Scientist: How does a nanobody grip a mostly helical surface where small hydrophobic patches lie among charged side chains and backbone groups? The target is an HTH luxR-type domain-containing protein from an unclassified Methylosinus.

Target sequence: MSKKGLCFPGTNPADRLTPAEDQVMGLAAEGMTRKDIASALALREGTIHNRLSTIFDKLSARSMSEAVEAWRARREAA

Starting nanobody, numbered sequentially rather than by an antibody scheme: QVQLQESGGGLVQAGGSLRLSCAVSGSDFIFNAMGWYRQAPGKQREFVASITSDGRTNYRDSVKGRFTISRDNAKNTVYLQMNSLKPEDTAVYYCNALYNPDEDSGDFDNYWGQGTQVTVSS

The predicted pose of the binder on its target:
């Protein structure tokens, strides 16, 4: 694997968040908008948008609030 | 091999100050951003501050006006000056560096230090 994600018991490795994706979700969970996250990480908003799209697919989420909820649940189960 | 090494943590009384340092070795990268995160026992890691390669800063609201992030590109080092420390600032502080030279990529590399303990007693 070229990028490491979080390891959850019983989860498919393809569904794991990478450390970079986990970092993005940590900022989102603190209430930062896409623009705030991009600013804090010195990345373009488009880069954050594309990364969030991948994260949403991995978390089976349709919104930021669903993604944050799923992300927190996965971390609790770990 | 990129390595980040924090220093400057310790025990301090409330109202005191500490200065954290993070030295990067094993690369000549110009990182897009460097920053500090912290984690208290039983809590998730949280953002504290970041500084971009051109010097723009971002801070967690609860530390604005008390903490100052700075960067010395010649030494490949980032600093966190922490003033007016409070017991709630107690945590392990982690240095972070982000590298994404293409900016159009959906991926970026992040690098983390091992952490330095900051304990603020009342």
């Amino acid at each position: 694997m070229s990028k490491k994600g979080l390891c959850f018991p019983g989860t498919n490795p393809a569904d794991r968040l990478t450390p970079a994706e986990d970092q993005v979700m940590g900022l989102a969970a603190e209430g930062m908008t896409r623009k705030d996250i991009a600013s804090a990480l010195a990345l373009r908003e488009g880069t954050i948008h594309n990364r969030l799209s991948t994260i949403f697919d991995k978390l089976s989420a349709r919104s930021m609030s669903e993604a944050v909820e799923a992300w927190r649940a996965r971390r609790e189960a770990a | 091999q990129v390595q980040l090494q924090e220093s400057g943590g310790g025990l301090v009384q409330a109202g005191g100050s500490l200065r954290l340092s993070c030295a990067v070795s094993g690369s000549d990268f110009i990182f897009n951003a460097m920053g500090w995160y912290r984690q208290a026992p039983g809590k998730q890691r949280e953002f504290v501050a970041s500084i971009t390669s051109d010097g723009r800063t971002n801070y967690r609201d609860s530390v604005k006006g008390r903490f100052t992030i700075s960067r010395d590109n010649a030494k490949n080092t980032v600093y966190l000056q922490m003033n007016s420390l409070k017991p709630e600032d107690t945590a392990v502080y982690y240095c972070n560096a982000l590298y994404n030279p293409d900016e159009d990529s959906g991926d970026f590399d992040n690098y983390w230090g091992q952490g330095t303990q900051v304990t603020v007693s009342s």

Colleague: It has to cover the patches while finding partners for the polar groups it buries. Every structure and outcome here is computed, with no experiment behind it.

Scientist: Take Asn58→Gly in the binder's CDR2. The asparagine hydrogen-bonds to target Ser39 and rests on Ala40.

Colleague: It ranks worse, with no reliable pose, probably because glycine supplies neither contact. The starting sequence remains the working design.

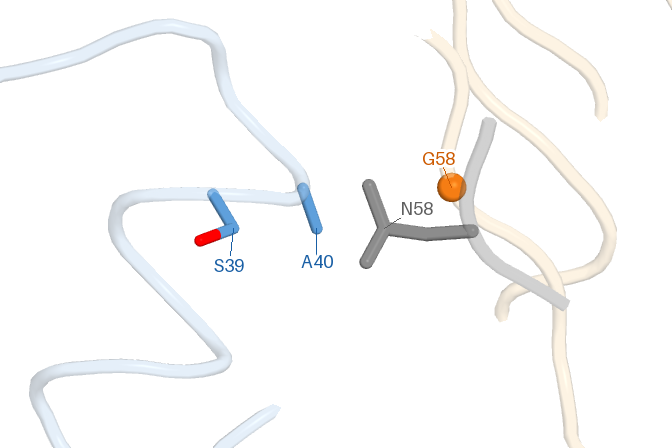
Asn58→Gly near target Ser39 and Ala40, with the old side chain gray, the new orange and the target blue. Throughout, dashed lines are the polar contacts of just the one model drawn; the text goes by what most predictions agree on, which may be fewer bonds.

Scientist: And Asn32→Ala in CDR1? That asparagine only grazes target Leu41 and Ala42.

Colleague: This variant ranks far worse and finds no convincing placement. Such light contacts don't explain why, though Asn32 may support the loop's shape.

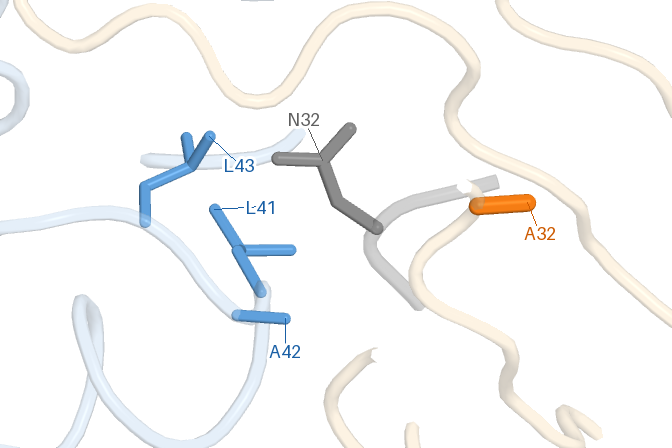
Asn32→Ala beside target Leu41, Ala42 and Leu43.

Scientist: What about Asn58→Tyr/Asn100→Tyr/Glu103→Pro/Phe108→Ser? Asn58 holds target Ser39. In CDR3, Asn100 touches target Leu43, Glu103 pairs with Arg44, and Phe108 covers Ala20 and Leu43.

Colleague: The set ranks better and becomes the working design. Tyr58 lies against target Met32, Asp36 and Ala40, hydrogen-bonding to Asp36. Tyr100 keeps the Leu43 contact and bonds to Leu41's backbone. Pro103 and Ser108 hardly touch the target. The tyrosines may outweigh those losses, but this variant cannot separate the edits.

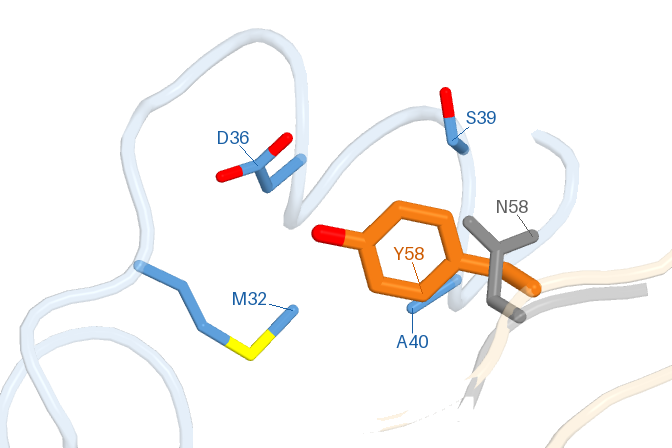
Asn58→Tyr with target Met32, Asp36, Ser39 and Ala40.

Scientist: Next is Thr52→Ser in CDR2, where threonine leans on target Ala42.

Colleague: That ranks far better and is carried forward. Serine only brushes Ala42, while framework Phe47 gains contact with target Met32 and a few other contacts go. Losing the methyl may let the binder settle differently, though the contacts don't explain so large a gain.

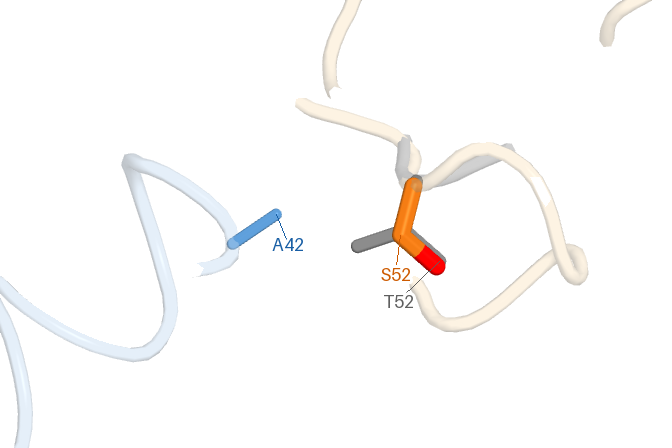
Thr52→Ser next to target Ala42.

Scientist: Asn110 in CDR3 hydrogen-bonds to target Gln23. How does Asn110→Lys fare?

Colleague: Far worse, and its pose is uncertain. Binder Tyr37 and Asn96 also bond to Gln23, so a long, charged side chain may disrupt that cluster.

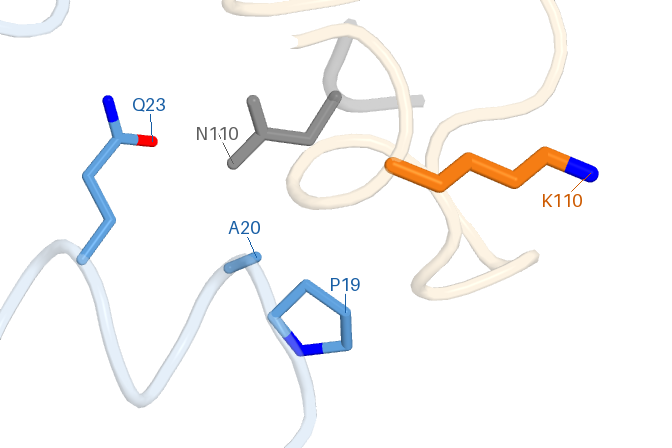
Asn110→Lys, laid onto the earlier pose, near target Pro19, Ala20 and Gln23.

Scientist: Consider Asn96→Asp/Tyr100→Phe/Asp107→Tyr/Asn110→Ile, all in CDR3. Both asparagines bond to target Gln23, Tyr100 holds Leu41 and Leu43, and Asp107 skims Arg51.

Colleague: The ranking hardly moves, so the working design stays. Asp96 keeps its bond, while Phe100 and Ile110 offer only packing. Tyr107 spreads over target Ala20, Leu41 and Leu43 and bonds to Gln23 and Arg51. Gains and losses may cancel.

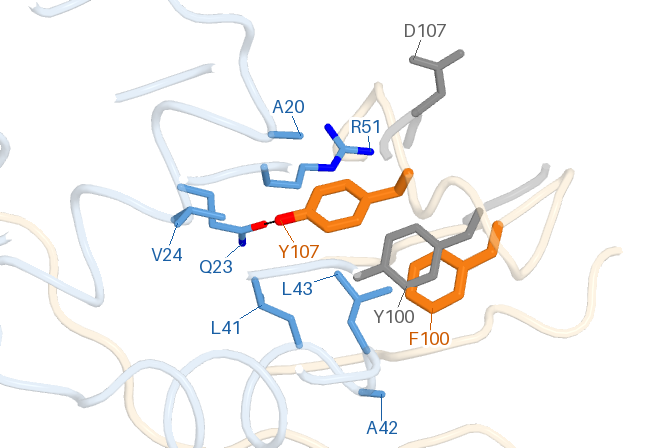
Asp107→Tyr and Tyr100→Phe among target Ala20, Gln23, Leu41, Leu43 and Arg51.

Scientist: And Tyr100→Arg, replacing the ring that sits on target Leu43 and bonds to Leu41's backbone?

Colleague: It ranks far worse. The pose shifts, Arg100 lies against target Arg44, and binder Phe47 loses its hold on Glu30, Met32 and Ala40. A positive charge seems a poor match for a hydrophobic patch bordered by arginine.

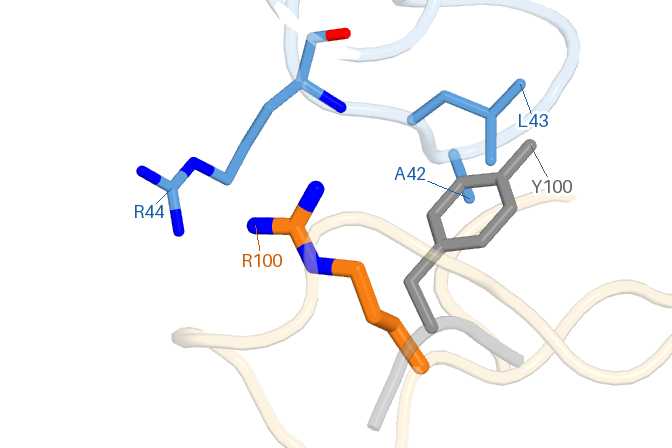
Tyr100→Arg near target Ala42, Leu43 and Arg44, with the old binder laid onto the new pose.

Scientist: Then Asn32→Asp/Tyr58→Trp/Leu98→Tyr/Ser108→Thr. Asn32 grazes target Ala42, Tyr58 bonds to Asp36, CDR3's Leu98 touches Gln23 and Leu41, and Ser108 skims Ala20 and Arg51.

Colleague: Together they rank far worse, with no dependable pose. Larger rings could crowd the interface, or losing Asn32 could matter again, but no single edit can be blamed.

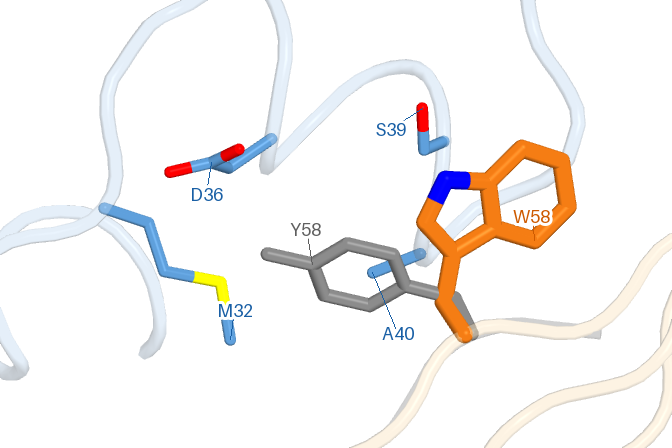
Tyr58→Trp, laid onto the earlier pose, by target Met32, Asp36, Ser39 and Ala40.

Scientist: What does the reversal Tyr58→Asn do alone? The tyrosine covers target Asp36, Ser39 and Ala40 and bonds to Asp36.

Colleague: It ranks worse. Asparagine recovers its bonds to Ser39 but misses Asp36, and binder Phe47 leaves target Met32. So tyrosine helps in its own right, plausibly through its longer reach.

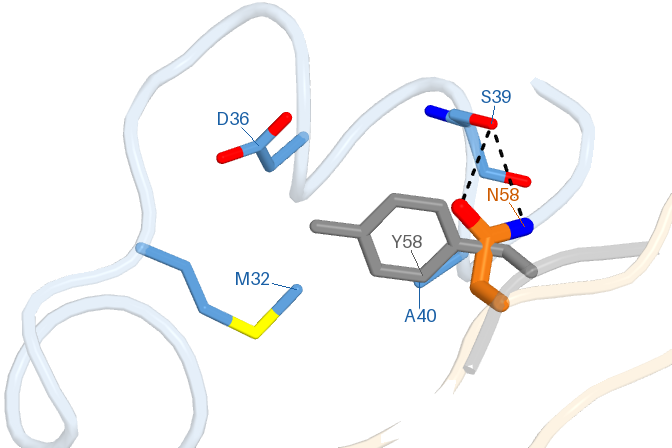
Tyr58→Asn with target Met32, Asp36, Ser39 and Ala40.

Scientist: How about Tyr100→Phe by itself? The tyrosine packs against target Leu43 and bonds to Leu41's backbone.

Colleague: Here the ranking is worse. The ring still meets Leu43, but the hydrogen bond is gone, suggesting that the hydroxyl matters. Other edits may have masked this cost in the earlier combination.

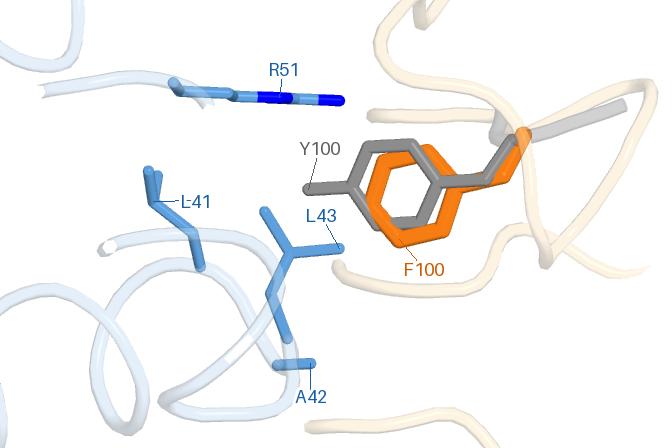
Tyr100→Phe near target Leu41, Ala42, Leu43 and Arg51.

Scientist: Pro103 makes only glancing contact with target Thr47. What happens with Pro103→Gly?

Colleague: The variant ranks about level, and proline stays. Glycine has no lasting contact, while neighboring Asp104 picks up target Thr47. The proline ring seems dispensable.

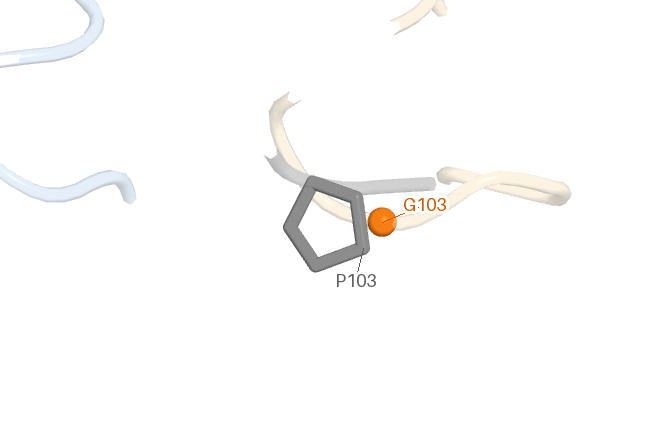
Pro103→Gly, with no target residue close enough to be drawn.

Scientist: In CDR1, Ala33 lightly touches target Leu41 and Ala42. What about Ala33→Asp?

Colleague: That one ranks far worse and lacks a trustworthy pose. A carboxylate there would probably shed water without finding a compensating partner.

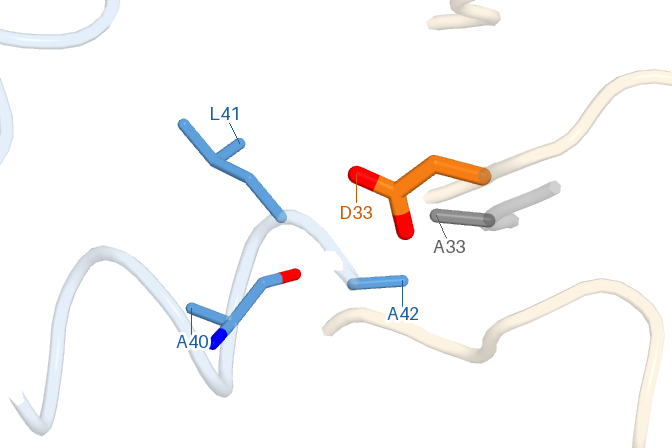
Ala33→Asp facing target Ala40, Leu41 and Ala42.

Scientist: And Tyr58→His, another ring in place of the one bonded to target Asp36?

Colleague: Histidine ranks far worse. It packs against target Met32, Asp36, Ser39 and Ala40 but, like asparagine, bonds to Ser39 instead of Asp36. Packing alone appears insufficient, though the size of the drop is unexplained.

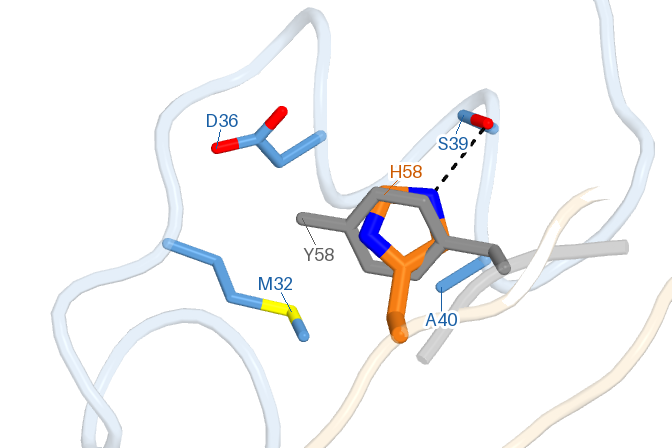
Tyr58→His with target Met32, Asp36, Ser39 and Ala40.

Scientist: Take Ala33→Val, at that light contact with target Leu41 and Ala42.

Colleague: Valine ranks better and joins the working design. It packs against Ala42, probably filling space that alanine leaves empty. Binder Asp107 also gains a salt bridge to target Arg51 and Asp104 a backbone bond to Thr47, although Leu98 loses Leu41.

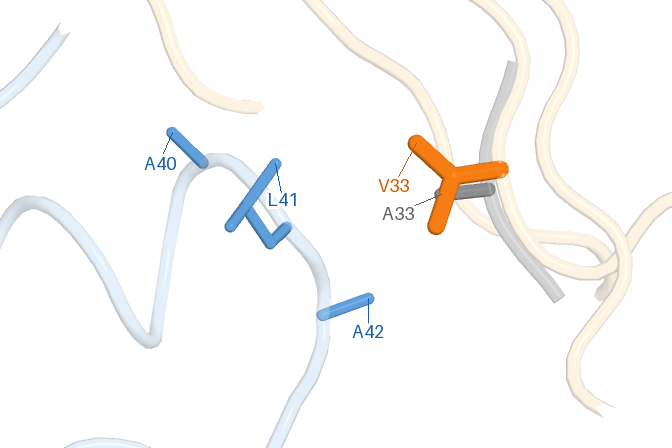
Ala33→Val facing target Ala40, Leu41 and Ala42.

Scientist: What of Val33→Glu/Ser50→Asn/Arg56→Gly/Gly106→Arg? Val33 rests on target Ala42, and CDR2's Ser50 bonds to Ala40's backbone. Arg56, also in CDR2, grazes Ala42, while Gly106 in CDR3 skims Ala20, Leu43, Thr47 and Arg51.

Colleague: The combination ranks far worse, with no credible placement. Glu33 echoes the earlier aspartate, and Arg106 might repel target Arg51, but neither is isolated here.

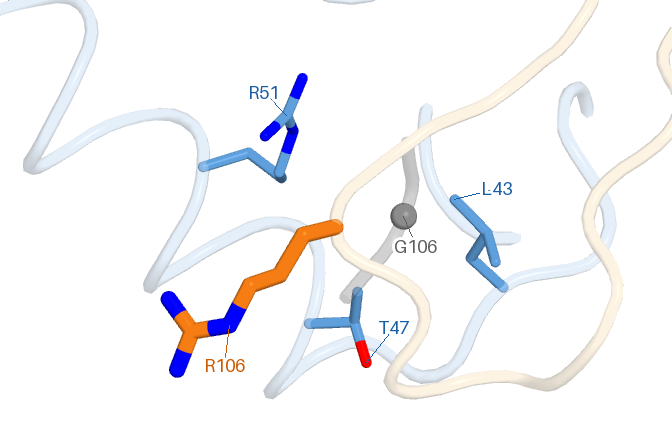
Gly106→Arg, laid onto the earlier pose, near target Leu43, Thr47 and Arg51.

Scientist: Consider the reversals Val33→Ala/Tyr58→Asn/Pro103→Glu/Ser108→Phe. Val33 meets target Ala42 and Tyr58 holds Asp36, while Pro103 brushes Leu43 and Thr47, and Ser108 brushes Ala20.

Colleague: They rank far worse. Glu103 regains its salt bridge to target Arg44, and Phe108 covers Ala20, Leu43 and Arg51. That apparently cannot offset giving up Val33 and Tyr58, each favored in a single-edit comparison.

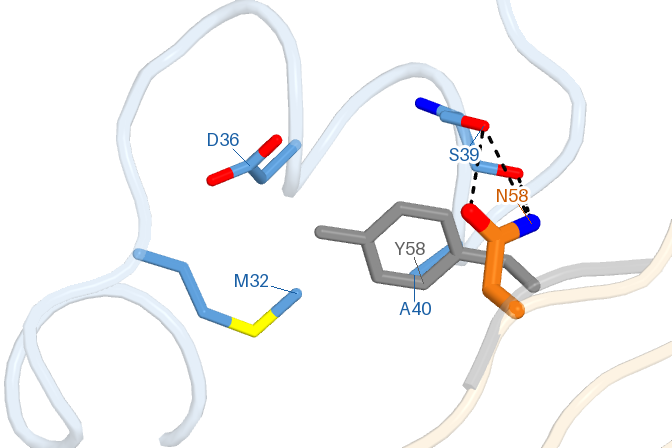
Tyr58→Asn beside target Met32, Asp36, Ser39 and Ala40.

Scientist: And Arg56→Gln, where arginine just reaches target Ala42?

Colleague: The ranking is essentially unchanged, so arginine stays. Glutamine makes no persistent contact, and binder Val33 adds one with target Leu41. Position 56 seems peripheral in this design.

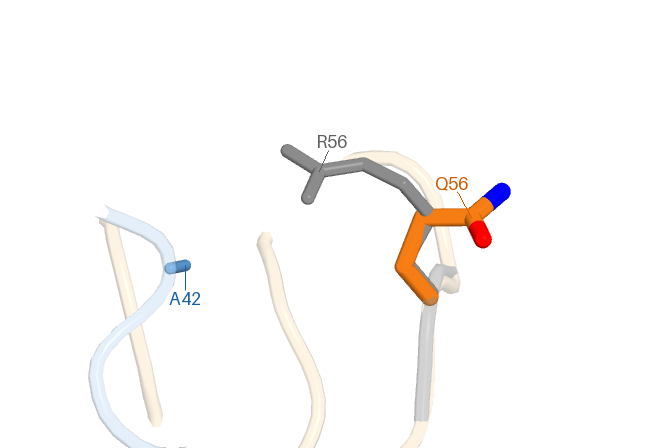
Arg56→Gln near target Ala42.

Scientist: What about Ser50→Trp? The serine hydrogen-bonds to the backbone of target Ala40.

Colleague: Tryptophan ranks far worse, and no clear pose emerges. Its bulk likely cannot fit where a small hydroxyl meets the backbone.

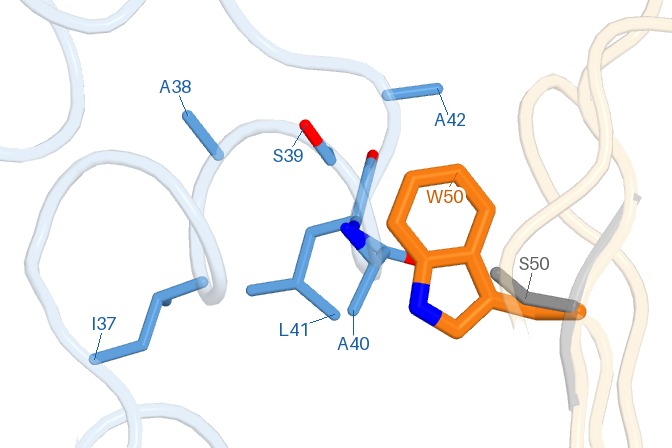
Ser50→Trp, laid onto the earlier pose, by target residues Ile37 through Ala42.

Scientist: Which design comes out best overall?

Colleague: The one carrying Ala33→Val/Thr52→Ser/Asn58→Tyr/Asn100→Tyr/Glu103→Pro/Phe108→Ser. It ranks far better than the start, with a confidently predicted interface.

Final sequence: QVQLQESGGGLVQAGGSLRLSCAVSGSDFIFNVMGWYRQAPGKQREFVASISSDGRTYYRDSVKGRFTISRDNAKNTVYLQMNSLKPEDTAVYYCNALYYPDPDSGDSDNYWGQGTQVTVSS

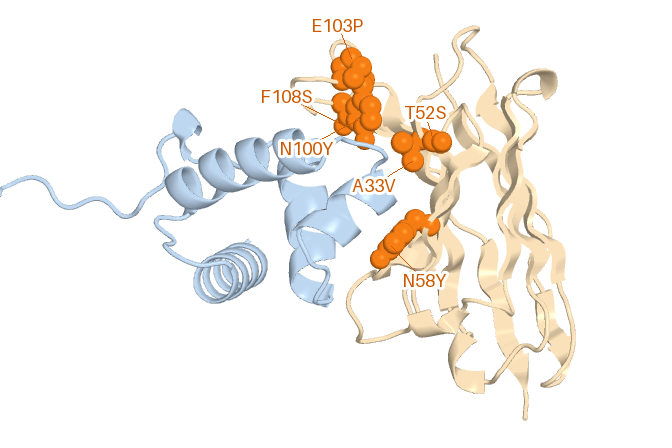
The whole final complex, with the target pale blue, the binder pale orange and side chains that differ from the start as orange spheres.

Scientist: So what does this target want from a binder?

Colleague: The predictions favor close complementarity along target residues Asp36 to Leu43. On the binder, that means tyrosine at 58 to reach Asp36, and tyrosine at 100 to cover Leu43 and bond to Leu41's backbone. It also means a modest hydrophobic side chain such as valine at 33, and small serines at 50 and 52.

Around that core, binder Tyr37, Asn96 and Asn110 bond to target Gln23, and Phe47 covers Leu27, Met32 and Ala40. Binder Arg60, Asp104 and Asp107 pair with target Glu30, Arg44 and Arg51, respectively, though none of these three is varied alone. Positions 56 and 103 show some tolerance.

The predictions argue against an acid at 33, a positive charge at 100 or 110, great bulk at 50, and losing either tyrosine's hydrogen bond. They also favor keeping Asn32, however little it touches.